Designing a nanobody against a Streptomyces DUF6415 protein

The target is a DUF6415 family natural product biosynthesis protein from Streptomyces, or possibly one domain of it: MSARETDTTAQPDSLTELIEEGLAAAGILPTHHRVDQLDKQLRVEMDRLLPVVQAQADRLNKGTPDWYLQQRVIDSARRTLQDGPGDGLRSAAMQVRELALQCAALARYADLPGDSQ

The starting binder is a nanobody: EVQLVESGGGLVQPGGSLRLSCAASGRSFYILFMAWFRQAPGQEREFVAGIGSYGGSPLYADSVRGRFTNSRDNSKNTLYLQMNSLRAEDTAVYYCAAEAFDPGGRTNLWGLEVYWGQGTLVTVSS

Backbone model:
Amino acid sequence: MSARETDTTAQPDSLTELIEEGLAAAGILPTHHRVDQLDKQLRVEMDRLLPVVQAQADRLNKGTPDWYLQQRVIDSARRTLQDGPGDGLRSAAMQVRELALQCAALARYADLPGDSQ
Amino acid sequence: EVQLVESGGGLVQPGGSLRLSCAASGRSFYILFMAWFRQAPGQEREFVAGIGSYGGSPLYADSVRGRFTNSRDNSKNTLYLQMNSLRAEDTAVYYCAAEAFDPGGRTNLWGLEVYWGQGTLVTVSS
């Protein structure tokens, strides 16, 4: 029941578009305002995804490769969230790209309950 | 698709050293995370050391901390593992793994996949 409601309210296209724009930010630099928006939006999504992936990782046998891979993604995302953007537009855009990569990694594992890849 | 090629394995005496390399190649990919795992006969594959593309420190399994040093050359997409003070217990096949964003070779919605090398054998024996 709850998983079905989560599925019907989830918008993979909008999260996918956010991630794709974030990944592109270090190439063609957006405006400073847009970089700030992407940064904030990506952090909101990562905060949402982290407990989902943590719950899945908690079901894995600790010390196995699958557990290590998922726990590493979780730890890296938490560390990235603790860092602020750097000074200047290019540095902030590079941070947005890193947030997007971490967000994609979290989303990837959130789509694979109980199965490693 | 990303291809990973490990090298540097071999036979070494206890207390000796080896340096492993893992070169990633392919078209239009970005490496998020690279790591070494190892598997001894009859055991589960276990994490050894990992390093991400974002500026965090390398991470190590407790069993190798202080003896192994992980490093990465981003310009060559190559991961290195310097193994010092080797022990018999380090005997295993060492595998390189990489999590890469490869949207052109997408097998999932997010374009991220974990790739594995075929392994390189390290034997520590007197």
């Amino acid at each position: 029941m709850s998983a079905r409601e989560t599925d019907t309210t989830a918008q993979p296209d909008s999260l996918t578009e956010l991630i794709e724009e974030g990944l592109a930010a270090a190439g063609i630099l957006p405006t400073h305002h847009r970089v700030d928006q992407l940064d904030k939006q990506l952090r909101v999504e990562m905060d949402r995804l982290l407990p989902v992936v943590q719950a899945q990782a908690d079901r894995l046998n600790k010390g196995t490769p699958d557990w290590y891979l998922q726990q590493r993604v979780i730890d890296s995302a938490r560390r990235t969230l603790q860092d602020g953007p750097g000074d200047g537009l290019r540095s902030a855009a590079m941070q947005v790209r890193e947030l997007a990569l971490q967000c994609a990694a979290l989303a990837r594992y959130a789509d694979l309950p109980g199965d490693s890849q | 698709e990303v291809q990973l090629v490990e090298s540097g394995g071999g036979l070494v005496q206890p207390g000796g050293s080896l340096r492993l390399s893992c070169a990633a190649s392919g078209r239009s990919f970005y490496i998020l995370f690279m790591a070494w795992f190892r598997q001894a006969p009859g055991q589960e594959r276990e994490f050894v050391a990992g390093i991400g593309s974002y500026g965090g420190s390398p991470l190590y399994a407790d069993s190798v901390r202080g003896r192994f040093t992980n490093s990465r050359d981003n310009s060559k997409n190559t991961l290195y593992l310097q193994m010092n003070s080797l022990r018999a217990e380090d005997t295993a096949v060492y595998y390189c793994a990489a999590e890469a964003f490869d949207p052109g070779g997408r097998t999932n919605l997010w374009g991220l996949e974990v790739y594995w090398g075929q392994g390189t054998l390290v034997t520590v024996s007197s």

The site is mostly helical. Nonpolar target residues such as I19, L23, L101, A104 and A105 share it with charged ones such as R72, E98 and R108. The nanobody meets it with all three binding loops (CDR1, CDR2 and CDR3), while its framework rests against target P65 and Y68.

Every structure and binding outcome here is predicted from a modeled interface, not measured. Numbering runs sequentially along each chain and follows no antibody scheme. Each step edits the baseline, the best nanobody so far, and only a step that improves on it is carried forward.

1. What does F to W at position 101, in CDR3, do? Computed binding stays about the same. Either ring lies against target L23 and L101, so the larger one finds no new partner.

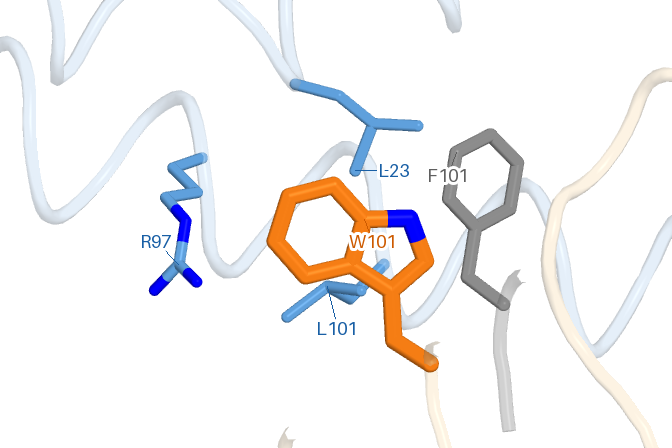
F to W at position 101, with the old side chain gray, the new one orange and target L23, R97 and L101 blue. The close-ups each come from a single predicted structure, whose polar contacts are dashed; the text goes by what most predictions agree on, which may be fewer bonds.

2. How does L to V at position 32, in CDR1, fare? It makes little predicted difference. The shorter side chain loses target L101 and only grazes target R72. Binder E99 gains a salt bridge to that arginine, which may offset the lost packing.

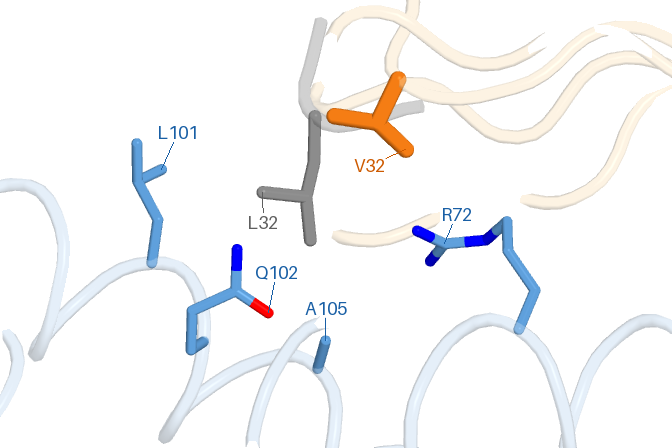
L to V at position 32, with target R72, L101, Q102 and A105.

3. What if G to D at position 52, in CDR2, comes with F to W at position 101? Computed binding goes up, and both edits enter the baseline. Glycine has no lasting contact, whereas aspartate forms salt bridges with target R72 and R79. Binder W101 keeps the same partners as the phenylalanine. Since the tryptophan alone is neutral in step 1, giving position 52 a side chain probably matters, though the edits may cooperate and charge need not be the cause.

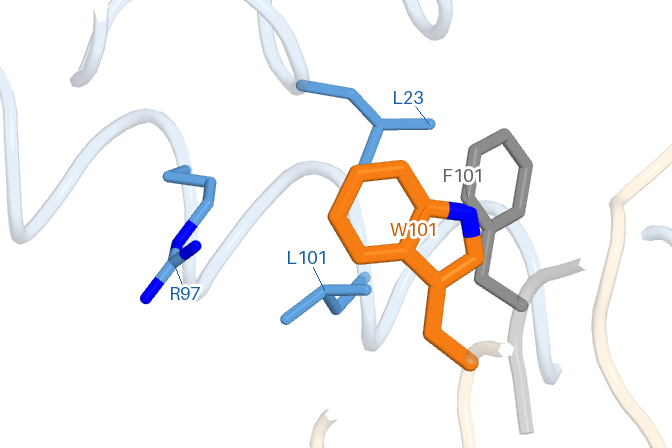
F to W at position 101, with target L23, R97 and L101.

4. What follows from W to N at position 110, in CDR3? The edit is expected to hurt. Tryptophan lies across target T16, I19, A104, A107 and R108 and hydrogen bonds to target D111. Asparagine holds none of these contacts, and is probably too small and polar to cover the patch.

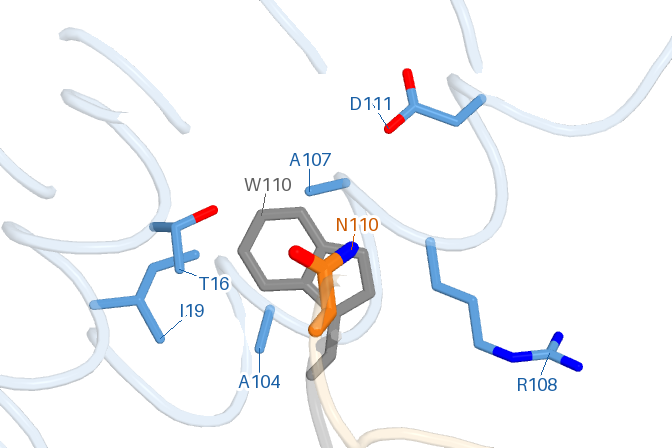
W to N at position 110, with target T16, I19, A104, A107, R108 and D111.

5. What about Y to S at position 54, in CDR2? Computed binding holds about level. Serine gives up the tyrosine's hydrogen bond to target E98 and its packing against target E98 and Q102. Elsewhere, binder E99 gains a hydrogen bond to target Y109, binder W110 settles against target D111, and binder L32 leaves target L101. These shifts may cancel, or the tyrosine may contribute little.

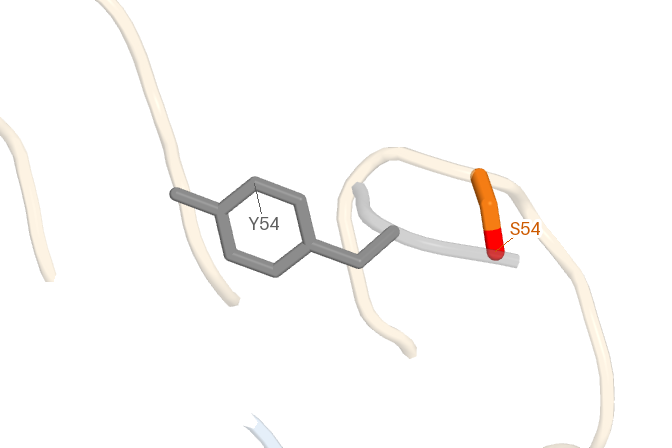
Y to S at position 54, with the old binder laid onto the new pose and no target residue near enough to draw.

6. Does E to Y at position 113, in CDR3, change anything? Computed binding goes down. Both side chains merely brush target R108, so their own contacts do not explain the result. Binder V114 loses its contact with target L69, a possible cost, although binder L59 gains one with target R72.

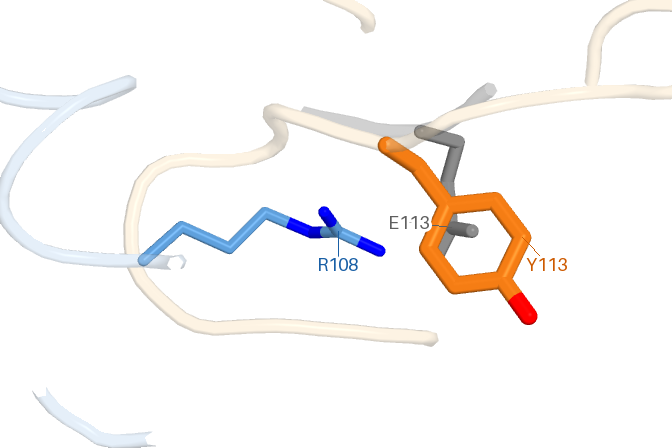
E to Y at position 113, with target R108.

7. How does L to I at position 112, in CDR3, fare? It is expected to help, and it joins the baseline. Both isomers sit on target A104 and A105 and make a backbone hydrogen bond to target R108, but isoleucine also packs against that arginine. Its shape may fit this stretch of helix better. Other shifts could count too: binder E99 gains a hydrogen bond to target Y109, while binder L32 and F37 lose target L101 and L69, respectively.

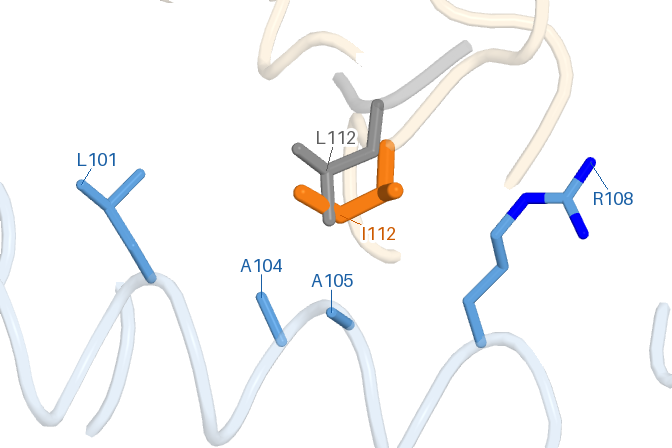
L to I at position 112, with target L101, A104, A105 and R108.

8. What does E to L at position 99, in CDR3, do? Computed binding goes up, making this the new baseline. Glutamate has a salt bridge with target R72 and a hydrogen bond to target Y109, and leucine trades both for packing against that tyrosine. Burying a charge means stripping water from it, and the glutamate's polar contacts may not repay that cost.

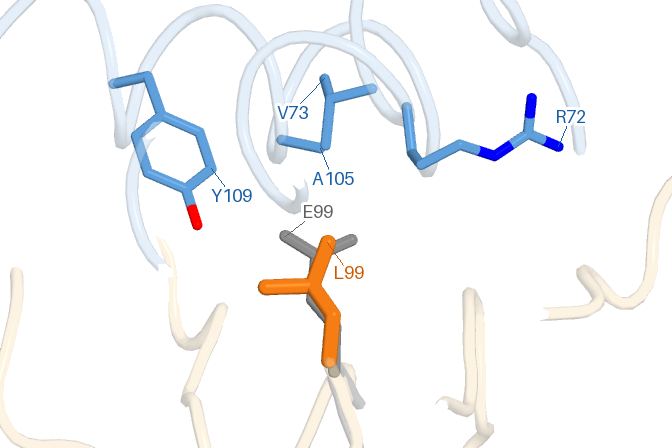
E to L at position 99, with target R72, V73, A105 and Y109.

9. What comes of D to L at position 52? Predicted binding is essentially unchanged. The salt bridges to target R72 and R79 give way to packing against R72, and binder N108 picks up target R108. Arginine has a nonpolar stem as well as a charged tip, so it can plausibly partner either side chain.

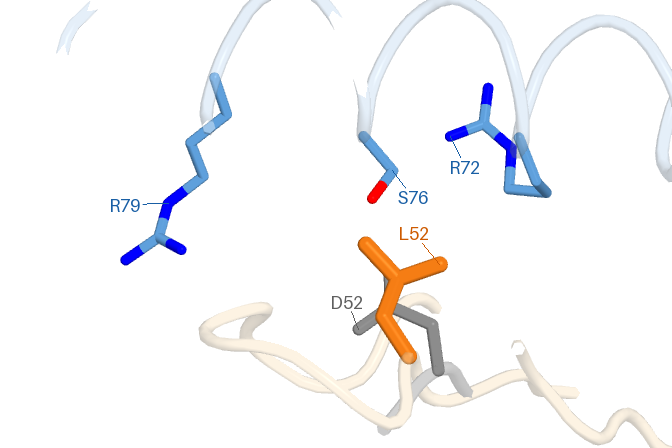
D to L at position 52, with target R72, S76 and R79.

10. And D to N at position 52? Computed binding again stays level. Asparagine, similar in size but uncharged, loses both salt bridges and only skims target S76. The bridges therefore seem to add little to this baseline.

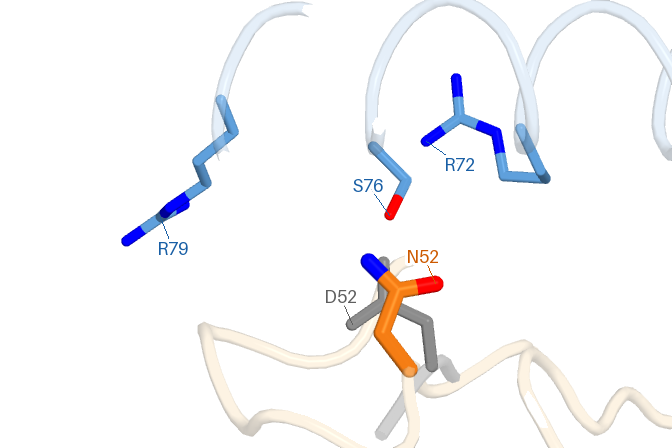
D to N at position 52, with target R72, S76 and R79.

11. What happens with L to W at position 32? Computed binding goes down. Leucine touches target L101, while tryptophan also reaches target V73 and A105. The wider contact does not explain the decline, though the bulky ring may crowd its surroundings.

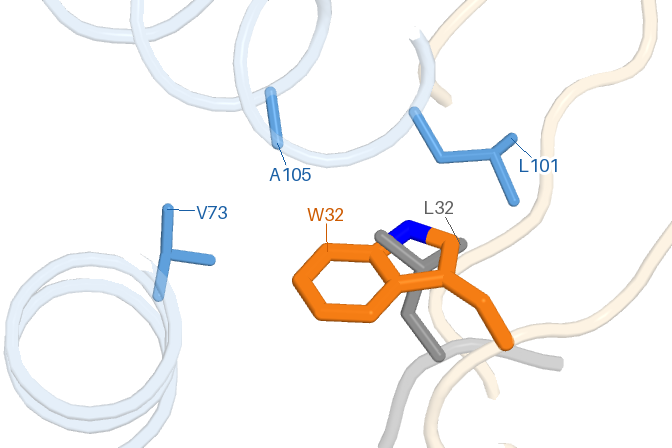
L to W at position 32, with target V73, L101 and A105.

12. What if D to Y at position 52 accompanies W to Y at position 110? The pair is expected to be about neutral. Binder Y52 replaces the salt bridges with a hydrogen bond to target R72 and packing against target R72 and S76. Binder Y110 keeps most of the tryptophan's patch and the hydrogen bond to target D111, gaining target A104 but losing target T16 and the bond to the backbone of target A107. Binder Y54 also leaves target E98. A smaller ring appears adequate at position 110, though the edits could mask each other.

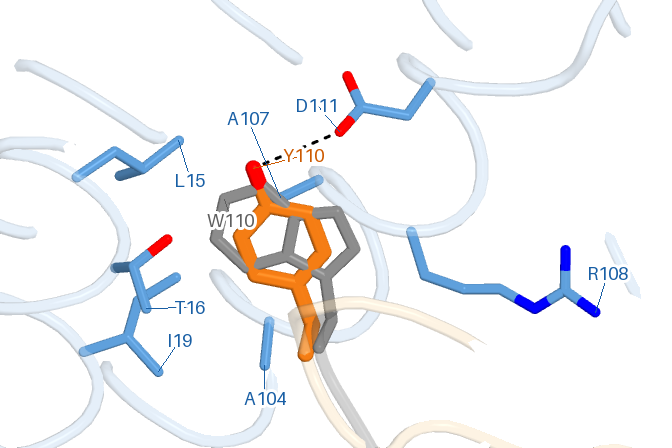
W to Y at position 110, with target L15, T16, I19, A104, A107, R108 and D111.

13. How do D to N at position 52 and I to T at position 112 fare together? They are expected to hurt. Asparagine loses the salt bridges and scarcely reaches target R72. Threonine retains target A105 and R108, including the backbone hydrogen bond, but loses target A104. Because the asparagine alone is neutral in step 10, the likelier cause is threonine, a smaller, more polar residue on a nonpolar surface.

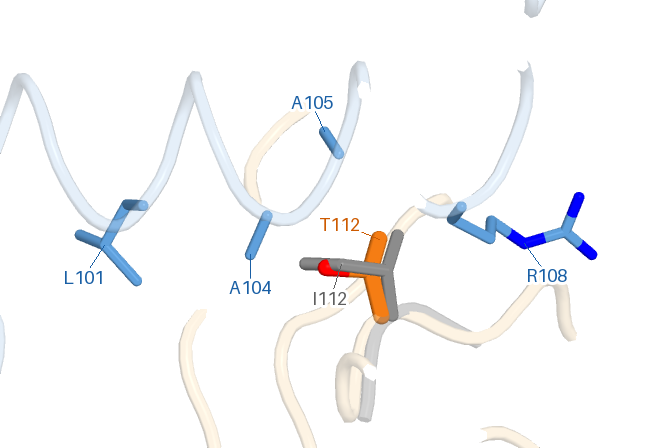
I to T at position 112, with target L101, A104, A105 and R108.

14. What does W to F at position 110 do? Computed binding hardly moves. Phenylalanine covers target I19, A104, A107 and R108, giving up target L15, T16 and D111 and both of the tryptophan's hydrogen bonds. With steps 4 and 12, this suggests that a ring over the center of the patch matters more than those bonds.

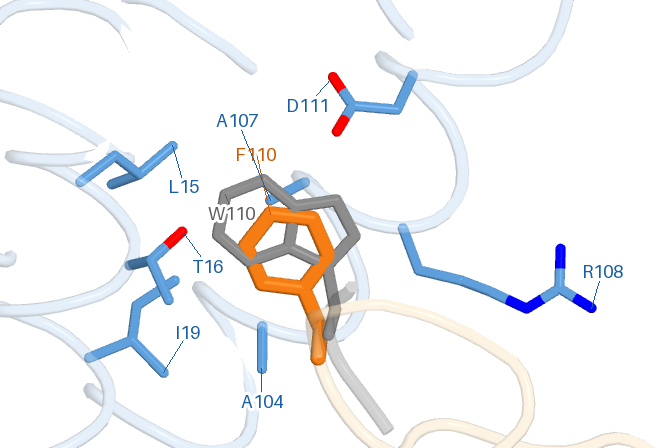
W to F at position 110, with target L15, T16, I19, A104, A107, R108 and D111.

15. What about V to K at position 114, in CDR3? No real change in binding is predicted. Lysine keeps the valine's contact with target L69 and adds a salt bridge to target D66, while binder W110 loses its bond to the backbone of target A107. The gain and loss may balance.

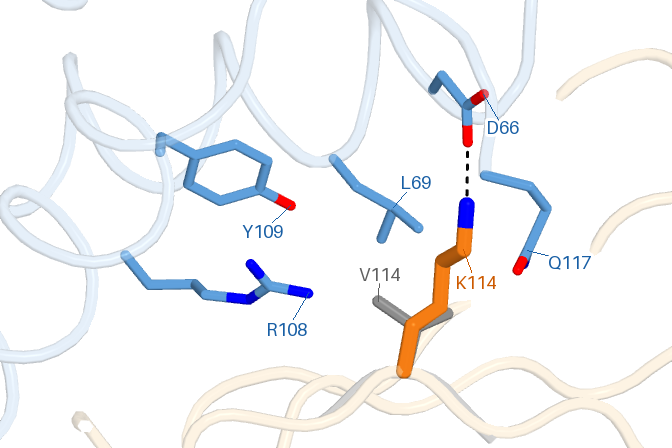
V to K at position 114, with target D66, L69, R108, Y109 and Q117.

16. What comes of Y to W at position 30, in CDR1, together with D to Y at position 52? Computed binding remains much the same. Either ring at position 30 rests on target R97 and L101. Binder Y52 again exchanges the salt bridges for a hydrogen bond to target R72 and packing against target R72 and S76, apparently an even trade.

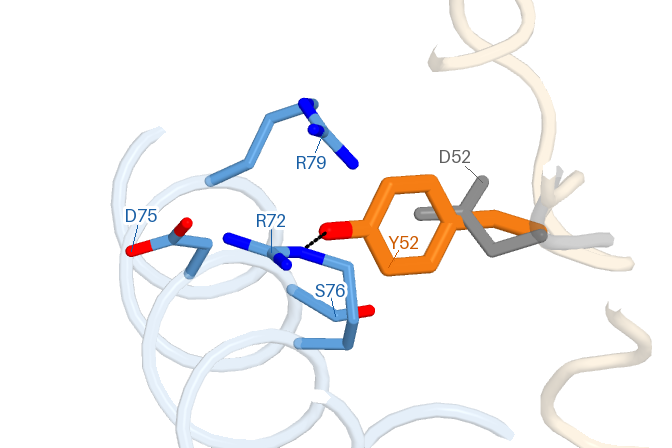
D to Y at position 52, with target R72, D75, S76 and R79.

17. Does R to K at position 106, in CDR3, change anything? It is expected neither to help nor to hurt. On this baseline neither side chain keeps a lasting contact with the target, and the positive charge is preserved.

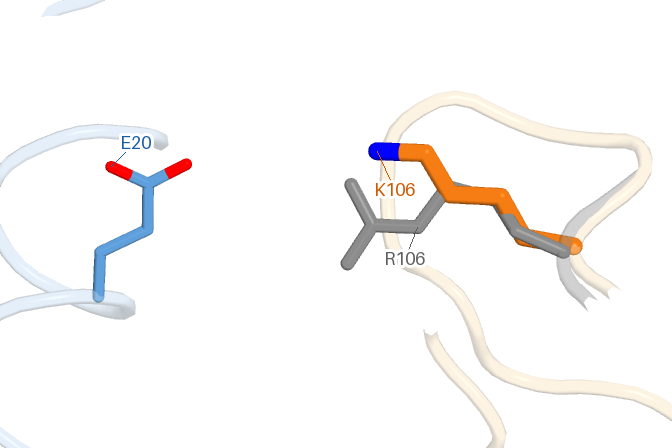
R to K at position 106, with target E20.

The best design is the baseline set in step 8: EVQLVESGGGLVQPGGSLRLSCAASGRSFYILFMAWFRQAPGQEREFVAGIDSYGGSPLYADSVRGRFTNSRDNSKNTLYLQMNSLRAEDTAVYYCAALAWDPGGRTNLWGIEVYWGQGTLVTVSS

It carries G to D at position 52, E to L at position 99, F to W at position 101 and L to I at position 112. Its computed binding is far better than the starting nanobody's, and its interface is predicted with confidence.

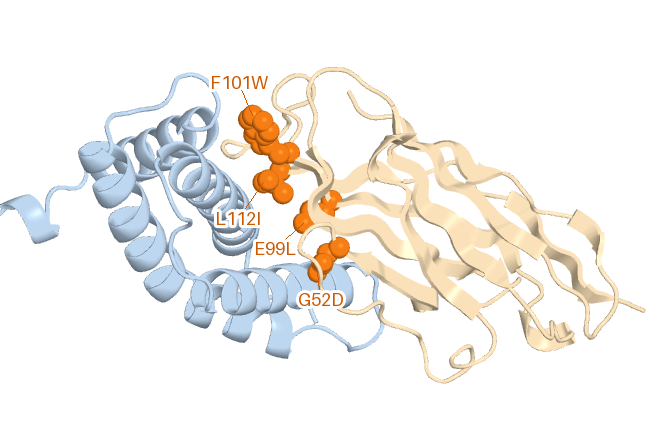
The whole final complex, with the target pale blue, the binder pale orange and the side chains that differ from the start as orange spheres.

The predictions favor a binder whose CDR3 lays nonpolar side chains along the target helix from L101 to Y109. That means an aromatic ring at binder position 110, isoleucine over leucine or threonine at 112, and leucine over glutamate at 99, with W101 covering target L23 and L101. Binder position 52, facing target R72 and R79, seems to benefit from replacing glycine, but D, L, N and apparently Y serve about equally.

The predictions disfavor asparagine at binder position 110, tyrosine at 113 and tryptophan at 32, where leucine or valine suffices. Overall, they favor well-fitted nonpolar packing over extra salt bridges or sheer bulk.